Scientist: How can a helical binder cover nonpolar side chains on a protein's strands while satisfying the charges and exposed backbone around them? That is the problem posed by our target, a DUF2493 domain-containing protein from Actinomycetes.

The target sequence is: MAGVMTIVGVSGHQRLPDAARLHADRTIREILAAVPGSLVGLSSLAEGADQLFAEILVDLGGTLHAVVPAKGYDATFSGAALDRFQRLLSAADIVTVLDHPEPGEAAYDDAGKFVAENSELLIAVWDGQPARGLGGTADAVAHARRFDRQVVIVWPDGVQRS

The starting 80-residue minibinder is: VLDVDELTPEEAGLVIHVLYIEARQAGDEKRAELLRKMASAENFPDFKGELREIVEGLSEEKVEFLREILEKRRRRRRRQ

The predicted pose of the binder on its target:
Amino acid sequence: MAGVMTIVGVSGHQRLPDAARLHADRTIREILAAVPGSLVGLSSLAEGADQLFAEILVDLGGTLHAVVPAKGYDATFSGAALDRFQRLLSAADIVTVLDHPEPGEAAYDDAGKFVAENSELLIAVWDGQPARGLGGTADAVAHARRFDRQVVIVWPDGVQRS
Amino acid sequence: VLDVDELTPEEAGLVIHVLYIEARQAGDEKRAELLRKMASAENFPDFKGELREIVEGLSEEKVEFLREILEKRRRRRRRQ
Repeated sequence: MAGVMTIVGVSGHQRLPDAARLHADRTIREILAAVPGSLVGLSSLAEGADQLFAEILVDLGGTLHAVVPAKGYDATFSGAALDRFQRLLSAADIVTVLDHPEPGEAAYDDAGKFVAENSELLIAVWDGQPARGLGGTADAVAHARRFDRQVVIVWPDGVQRS
Repeated sequence: VLDVDELTPEEAGLVIHVLYIEARQAGDEKRAELLRKMASAENFPDFKGELREIVEGLSEEKVEFLREILEKRRRRRRRQ
């Protein structure tokens, strides 16, 4: 009865308090393990939620589709986040690089919308608060809803955004 | 040459996804919708037949792109 595949995308905060990160790790694993058919995940591999989702997806044997917002995106990372980005990008089965000459709010907005509208289910690691700038999780969630995509909000009760 | 009948279900899903994204980016909404329906076994129980027809119509360059993606995935799985 299951379809051939399920496409799941991620959006979420780049900085996750420990409680939110632990909750998301558990909850995302449960969601992804339950999808019918083969699993395809879309992630821009940003620090925080995007990388956490991608790590879980790869661990479960799913197909990783990296959505890179712009040329030079790797230069926006440093330290452990850069190491994770490079490792996850190397593990990606599909890489789409959006047509932006440099990273910035427009590129991040386009990437979030690309992920949201091309997913059947969007996992949003998000405290439910308005965006602090263009291209935030709130924008991606609003976009997914305009396209009638299912959205699952993943955030523990009582925890404030960093 | 890409033989759709030799794809595992996971590999077929990967191919369908790549073609779906390309159709979306090209604005080919009819093809994008067909590929989405193809991914749902309940609507398209013989998805390999429909997929084969699409693949037979692809340029040689697109077929080779798909083969490279599949081979990269297969190499990763062999290293496990």

Colleague: The binder lays helix 1 across the target's strands, while helix 2 meets the target's N-terminal segment and helix 4 reaches the loops around target D93. All structures and effects on binding here are computed estimates, not measurements.

Scientist: The first trial is R24L in binder helix 1. The arginine forms a salt bridge with target E117, hydrogen-bonds to target N118 and lies near target R149. Would R24L likely compromise the binder's hold?

Colleague: Yes, the predicted hold is far weaker. Leucine only grazes target N118, and binder Y20 and Q25 lose packing. The lost polar bonds probably outweigh any relief of repulsion from target R149.

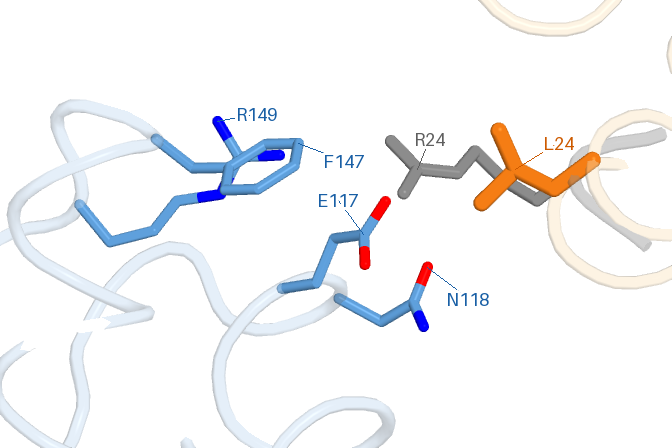
R24L is shown near target E117, N118 and R149, with the old side chain gray, the new one orange and target residues blue. Each close-up shows one of several predicted models, with close polar atoms joined by dashes; a bond that most other predictions lack is treated as absent in the text.

Scientist: Next come M38I in helix 2 and I69V, K72R and R73K in helix 4. Binder M38 and I69 only brush the target. K72 and R73 bond to its loop backbone, and R73 pairs with target D93. Would binding be better or worse?

Colleague: Neither; it is predicted to be similar, so the starting design stays. R72 bonds to the backbone of target D93, while K73 keeps the salt bridge and bonds to target T63. These conservative swaps seem to preserve the chemistry.

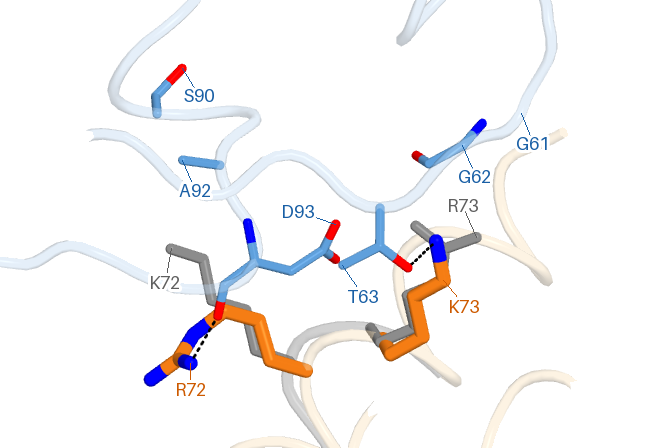
R73K and K72R are shown with target G61, G62, T63, A92 and D93.

Scientist: Take G13H, R24N, A39M and I69H. Binder G13 in helix 1 and I69 make glancing contacts, R24 bonds to target E117 and N118, and A39 in helix 2 meets target V4 and M5. Is this variant likely to gain or lose affinity?

Colleague: Likely neither, and it is not kept. H13 bonds to target G3 and S38, M39 rests against target M5 and I7, and H69 against target I94. N24 hydrogen-bonds to target E117 and N118, so a neutral polar residue may serve there, unless the other mutations mask a loss.

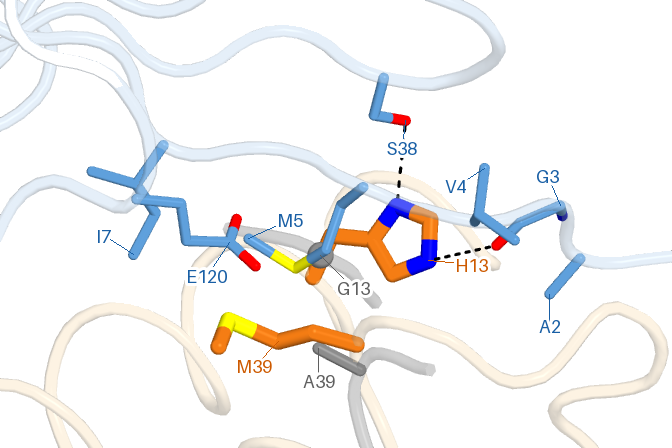
A39M and G13H are shown with target G3, V4, M5, I7 and S38.

Scientist: Now V18I, I21Y, R73W and R76V. In helix 1, V18 touches target I94, and I21 target H65, F114 and N118. Both helix 4 arginines pair with target D93. True or false: predicted binding is looser than for the running best.

Colleague: True, by a wide margin. No reliable bound arrangement emerges, so contacts cannot explain it. Crowding and lost salt bridges are both plausible.

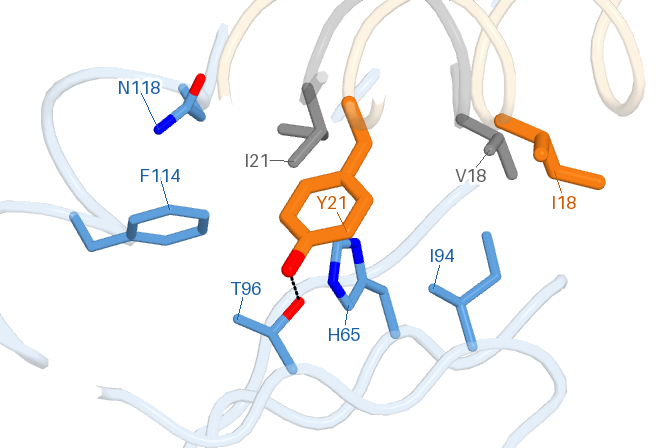
I21Y and V18I are shown with target H65, I94, F114 and N118.

Scientist: Consider L14E, Y20F, A39V and R76L. In helix 1, L14 lies against target I94, and Y20 against target I7 and N118. A39 bonds to the target's backbone, and R76 pairs with target D93. Might these make a weaker binder?

Colleague: Yes, a much weaker one is predicted, and its placement is uncertain. Putting a charge against target I94 could be costly, but no mutation is isolated.

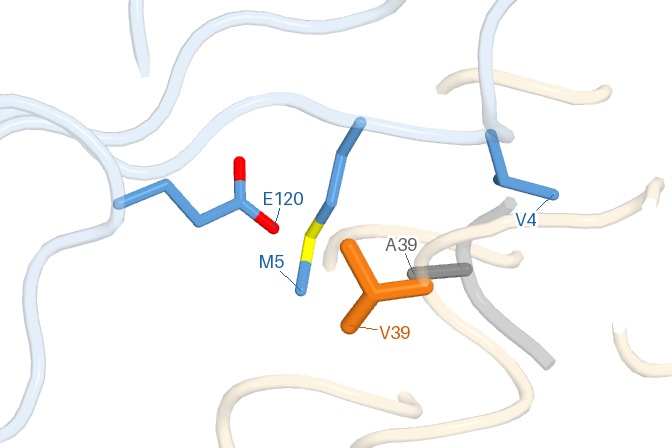
A39V is shown with target V4, M5 and E120.

Scientist: Next are G13A, A39G, A41S and R73Q. Binder G13 and loop residue A41 skim the target's N-terminal segment, A39 bonds to target V4, and R73 engages target G61, G62 and D93. I need a binder at least as good as the running best. Does this clear that bar?

Colleague: Yes, it is predicted to surpass it, and all four mutations carry forward. A13 rests on target M5, G39 makes backbone hydrogen bonds with target V4 and M5, and S41 stays peripheral. Q73 bonds to target T63 and lies against target D93. A closer backbone fit may help, though the credit belongs to the set.

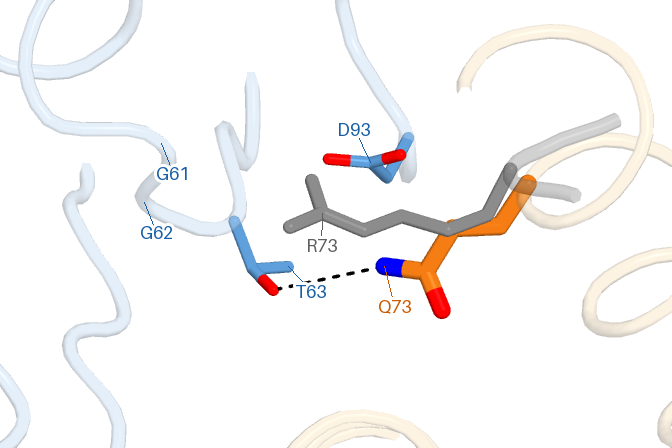
R73Q is shown with target G61, G62, T63 and D93.

Scientist: On that background come A13D, L14I, I21V and R76F. The old residues touch target M5, I94, F114 and D93, respectively, among others. Would this likely compromise the hold?

Colleague: Yes, severely, in the prediction. The binder shifts: I14 moves to target T6 and V40, V21 reaches target T96, and F76 settles around target L39 and L60. D13 lies near target E120, so repulsion may contribute, as may the lost salt bridge.

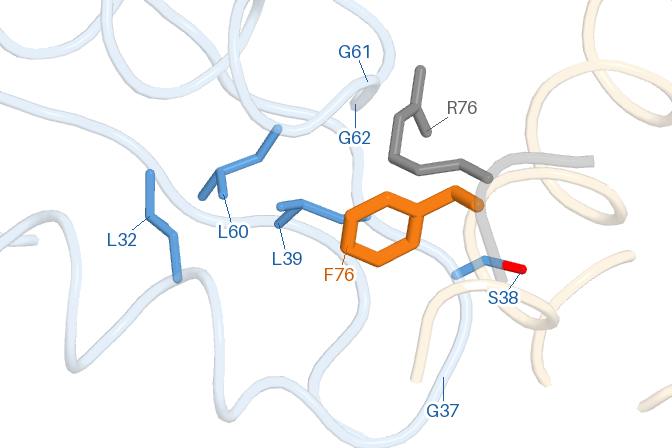
R76F is shown with target G37, L39, L60, G61 and G62, with the old binder laid onto the new pose.

Scientist: Binder L14 sits against target I94. Would binding be better or worse after L14F alone?

Colleague: Far worse, as modelled. The ring touches target T63, D93 and I94, while binder Q73 loses its contacts with target T63 and D93. The larger side chain apparently intrudes on its neighbor's space.

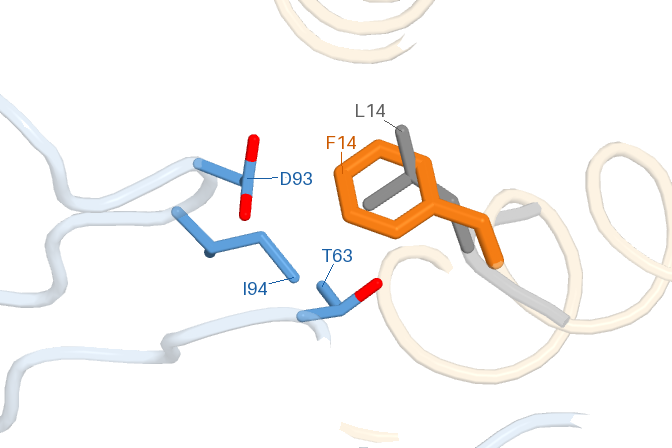
L14F is shown with target T63, D93 and I94.

Scientist: Assess P9L, V18A, G39E and E42Q. Binder P9 in helix 1 and loop residue E42 hardly reach the target, V18 touches target I94, and G39 pairs with the target's backbone. Is affinity likely to rise or fall?

Colleague: It is expected to fall sharply. L9 and Q42 engage target V4 and M1, respectively, while A18 largely releases target I94. E39 keeps the backbone bonds but approaches target E120. That repulsion is a possible cause, though not an isolated one.

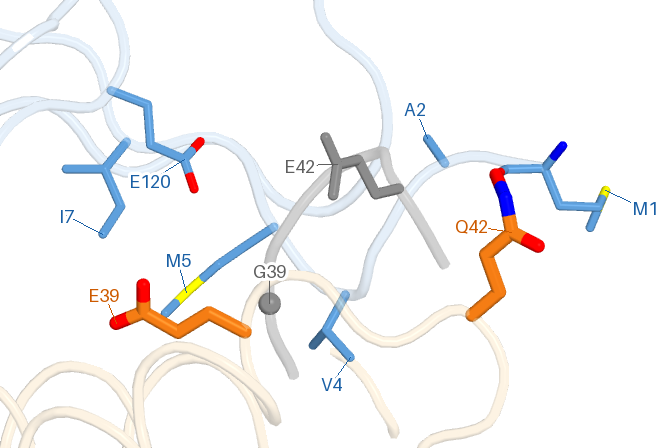
G39E and E42Q are shown with target M1, V4, M5 and E120.

Scientist: F44M changes a binder loop residue with no lasting target contact. True or false: it is predicted to bind less tightly than the running best.

Colleague: False; computed binding is roughly equal, and F44 stays. Methionine finds no consistent partner either, which probably explains the indifference.

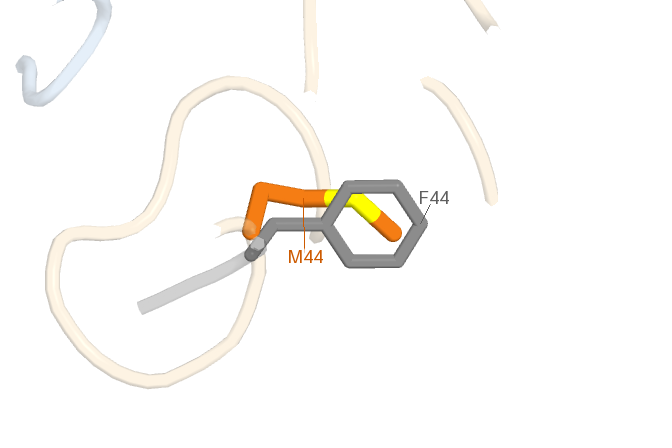
F44M is shown with no target residue close enough to draw.

Scientist: Now L14Q, N43L, K72R and Q73H. L14 touches target I94, loop residue N43 and K72 brush the target, and Q73 bonds to target T63. I wonder whether these make a weaker binder.

Colleague: Yes, weaker by prediction. Q14 bonds to target T63 instead of covering target I94, and H73 loses the glutamine's bond. R72 reaches the backbone of target A92, while L43 has no stable contact. The losses at 14 and 73 may outweigh the new bonds.

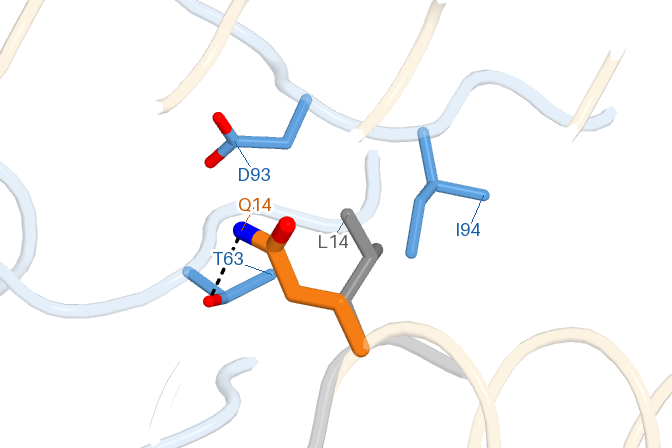
L14Q is shown with target T63, D93 and I94.

Scientist: P9H, N43I, I69K and R77Q change binder residues in helix 1, a loop and helix 4 that only skim the target. Does this variant at least match the running best?

Colleague: No, it is predicted to fall short. The new side chains make little or no contact, but binder L14 and Q73 lose packing against target I94 and D93, suggesting an indirect effect.

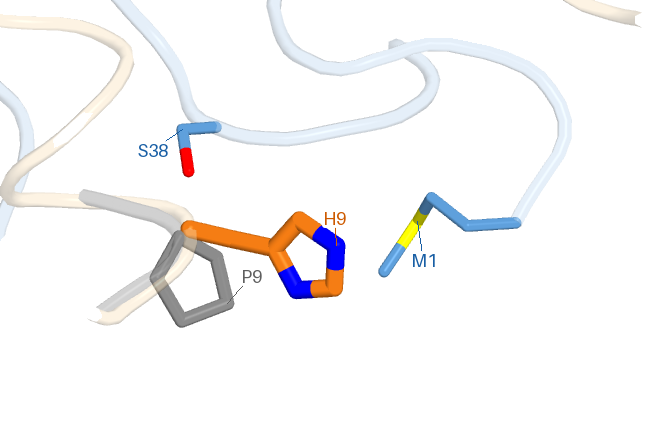
P9H is shown with target M1 and S38.

Scientist: Take L14P, H17Q, G39E and I69V. H17 in helix 1 lies against target I7, V40 and I94 and hydrogen-bonds to target H65. L14 covers target I94, G39 bonds to target backbone, and I69 grazes target D93. Would the hold likely suffer?

Colleague: Yes, it is expected to suffer greatly, with no dependable pose to inspect. Proline could disrupt helix 1, and glutamine lacks histidine's ring, but their effects cannot be separated from the rest.

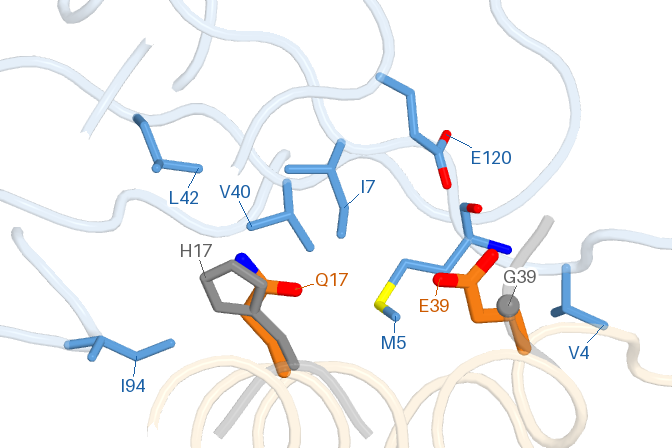
H17Q and G39E are shown with target V4, M5, I7, V40, I94 and E120.

Scientist: Binder I21 nestles among target H65, F114 and N118. Would I21F bind better or worse?

Colleague: Much worse, according to the prediction. Phenylalanine keeps those partners, but binder Y20 loses packing against target N118, and binder R76 loses some contact too. The ring may be too bulky to let the binder seat properly.

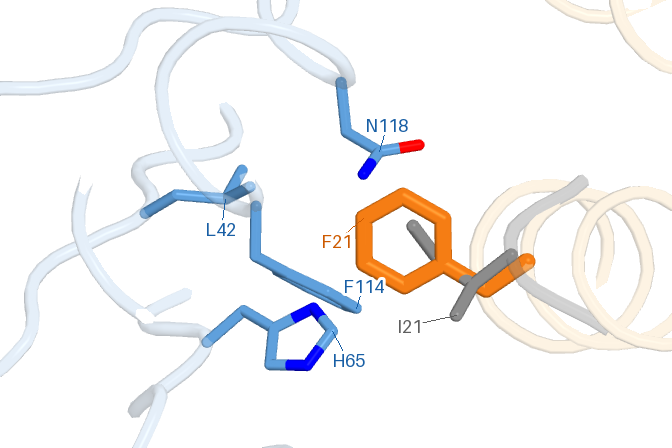
I21F is shown with target L42, H65, F114 and N118.

Scientist: Binder E10 in helix 1 lightly touches target S38 and G61. Is E10W likely to gain or lose affinity?

Colleague: It is predicted to lose a great deal. Tryptophan spreads over target S38, L39, G61 and G62, but binder H17 loses packing against target H65 and I94. Added contact at the rim seems to cost fit at the center.

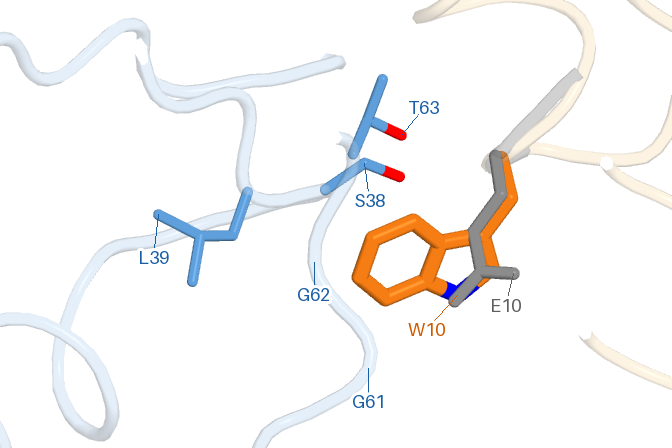
E10W is shown with target S38, L39, G61 and G62.

Scientist: V18A alone shortens a helix 1 side chain lying against target I94. True or false: predicted binding is less tight than for the running best.

Colleague: False; it is predicted to be tighter, and this becomes the running best. A18 scarcely reaches target I94, while binder P9 and K72 gain hydrogen bonds to target S38 and A92, and binder R36 is no longer near the like charge of target R149. Alanine favors helices and may let this one settle better. The earlier loss involving V18A presumably depends on the accompanying mutations.

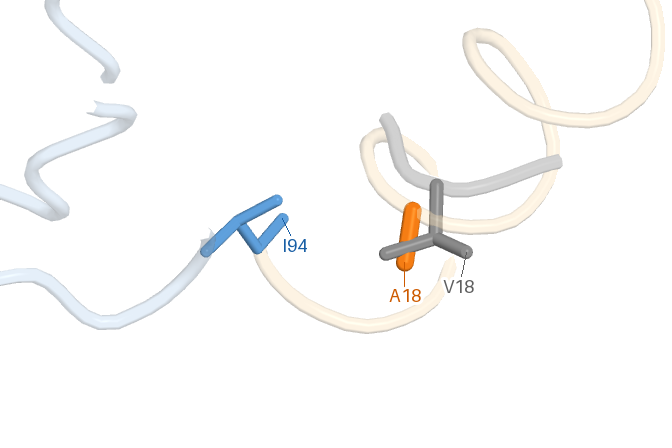
V18A is shown with target I94.

Scientist: Binder Y20 now both leans on and hydrogen-bonds to target N118. Could you tell me whether Y20K makes a weaker binder?

Colleague: Yes, the modelled binding is weaker. Lysine only brushes target I7 and N118, and its flexible chain probably cannot replace tyrosine's ring and hydroxyl.

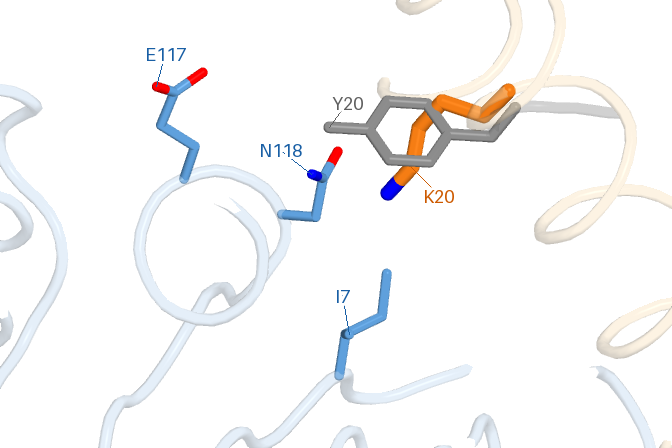
Y20K is shown with target I7, E117 and N118.

Scientist: Which design is best overall?

Colleague: The one carrying G13A, V18A, A39G, A41S and R73Q. It is predicted to bind far better than the start, with a confidently modelled interface.

Its sequence is: VLDVDELTPEEAALVIHALYIEARQAGDEKRAELLRKMGSSENFPDFKGELREIVEGLSEEKVEFLREILEKQRRRRRRQ

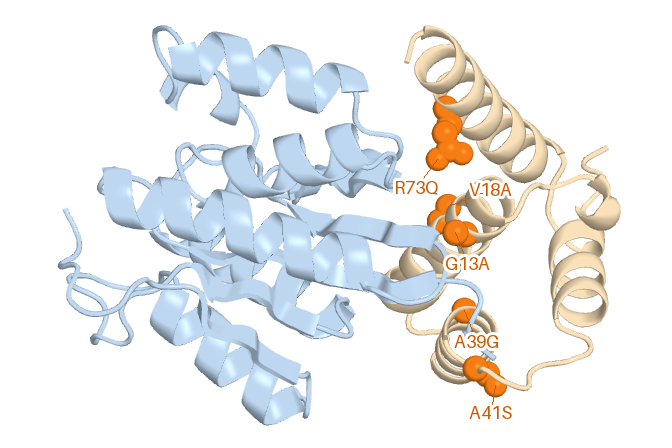
The final complex is shown with the target pale blue, the binder pale orange and side chains that differ from the start as orange spheres.

Scientist: So what does this target want from a binder?

Colleague: The predictions favor a closely fitted helix 1. That means leucine at 14 against target I94, histidine at 17 across the strands and bonded to target H65, and isoleucine at 21 beside target F114. Binder Y20 and R24 supply polar bonds to target N118, with R24 also pairing with target E117, and alanine beats valine at 18.

Around that core, the favored design has small A13 against target M5, G39 pairing with the backbone of target V4 and M5, Q73 bonding to target T63, and positive R76 beside target D93. Support for these, and for H17, comes only from contacts and combined mutations.

The predictions argue against aromatic bulk at binder positions 10, 14 and 21, leucine at 24 and lysine at 20. More tentatively, they disfavor acidic residues at 13 or 39, close to target E120.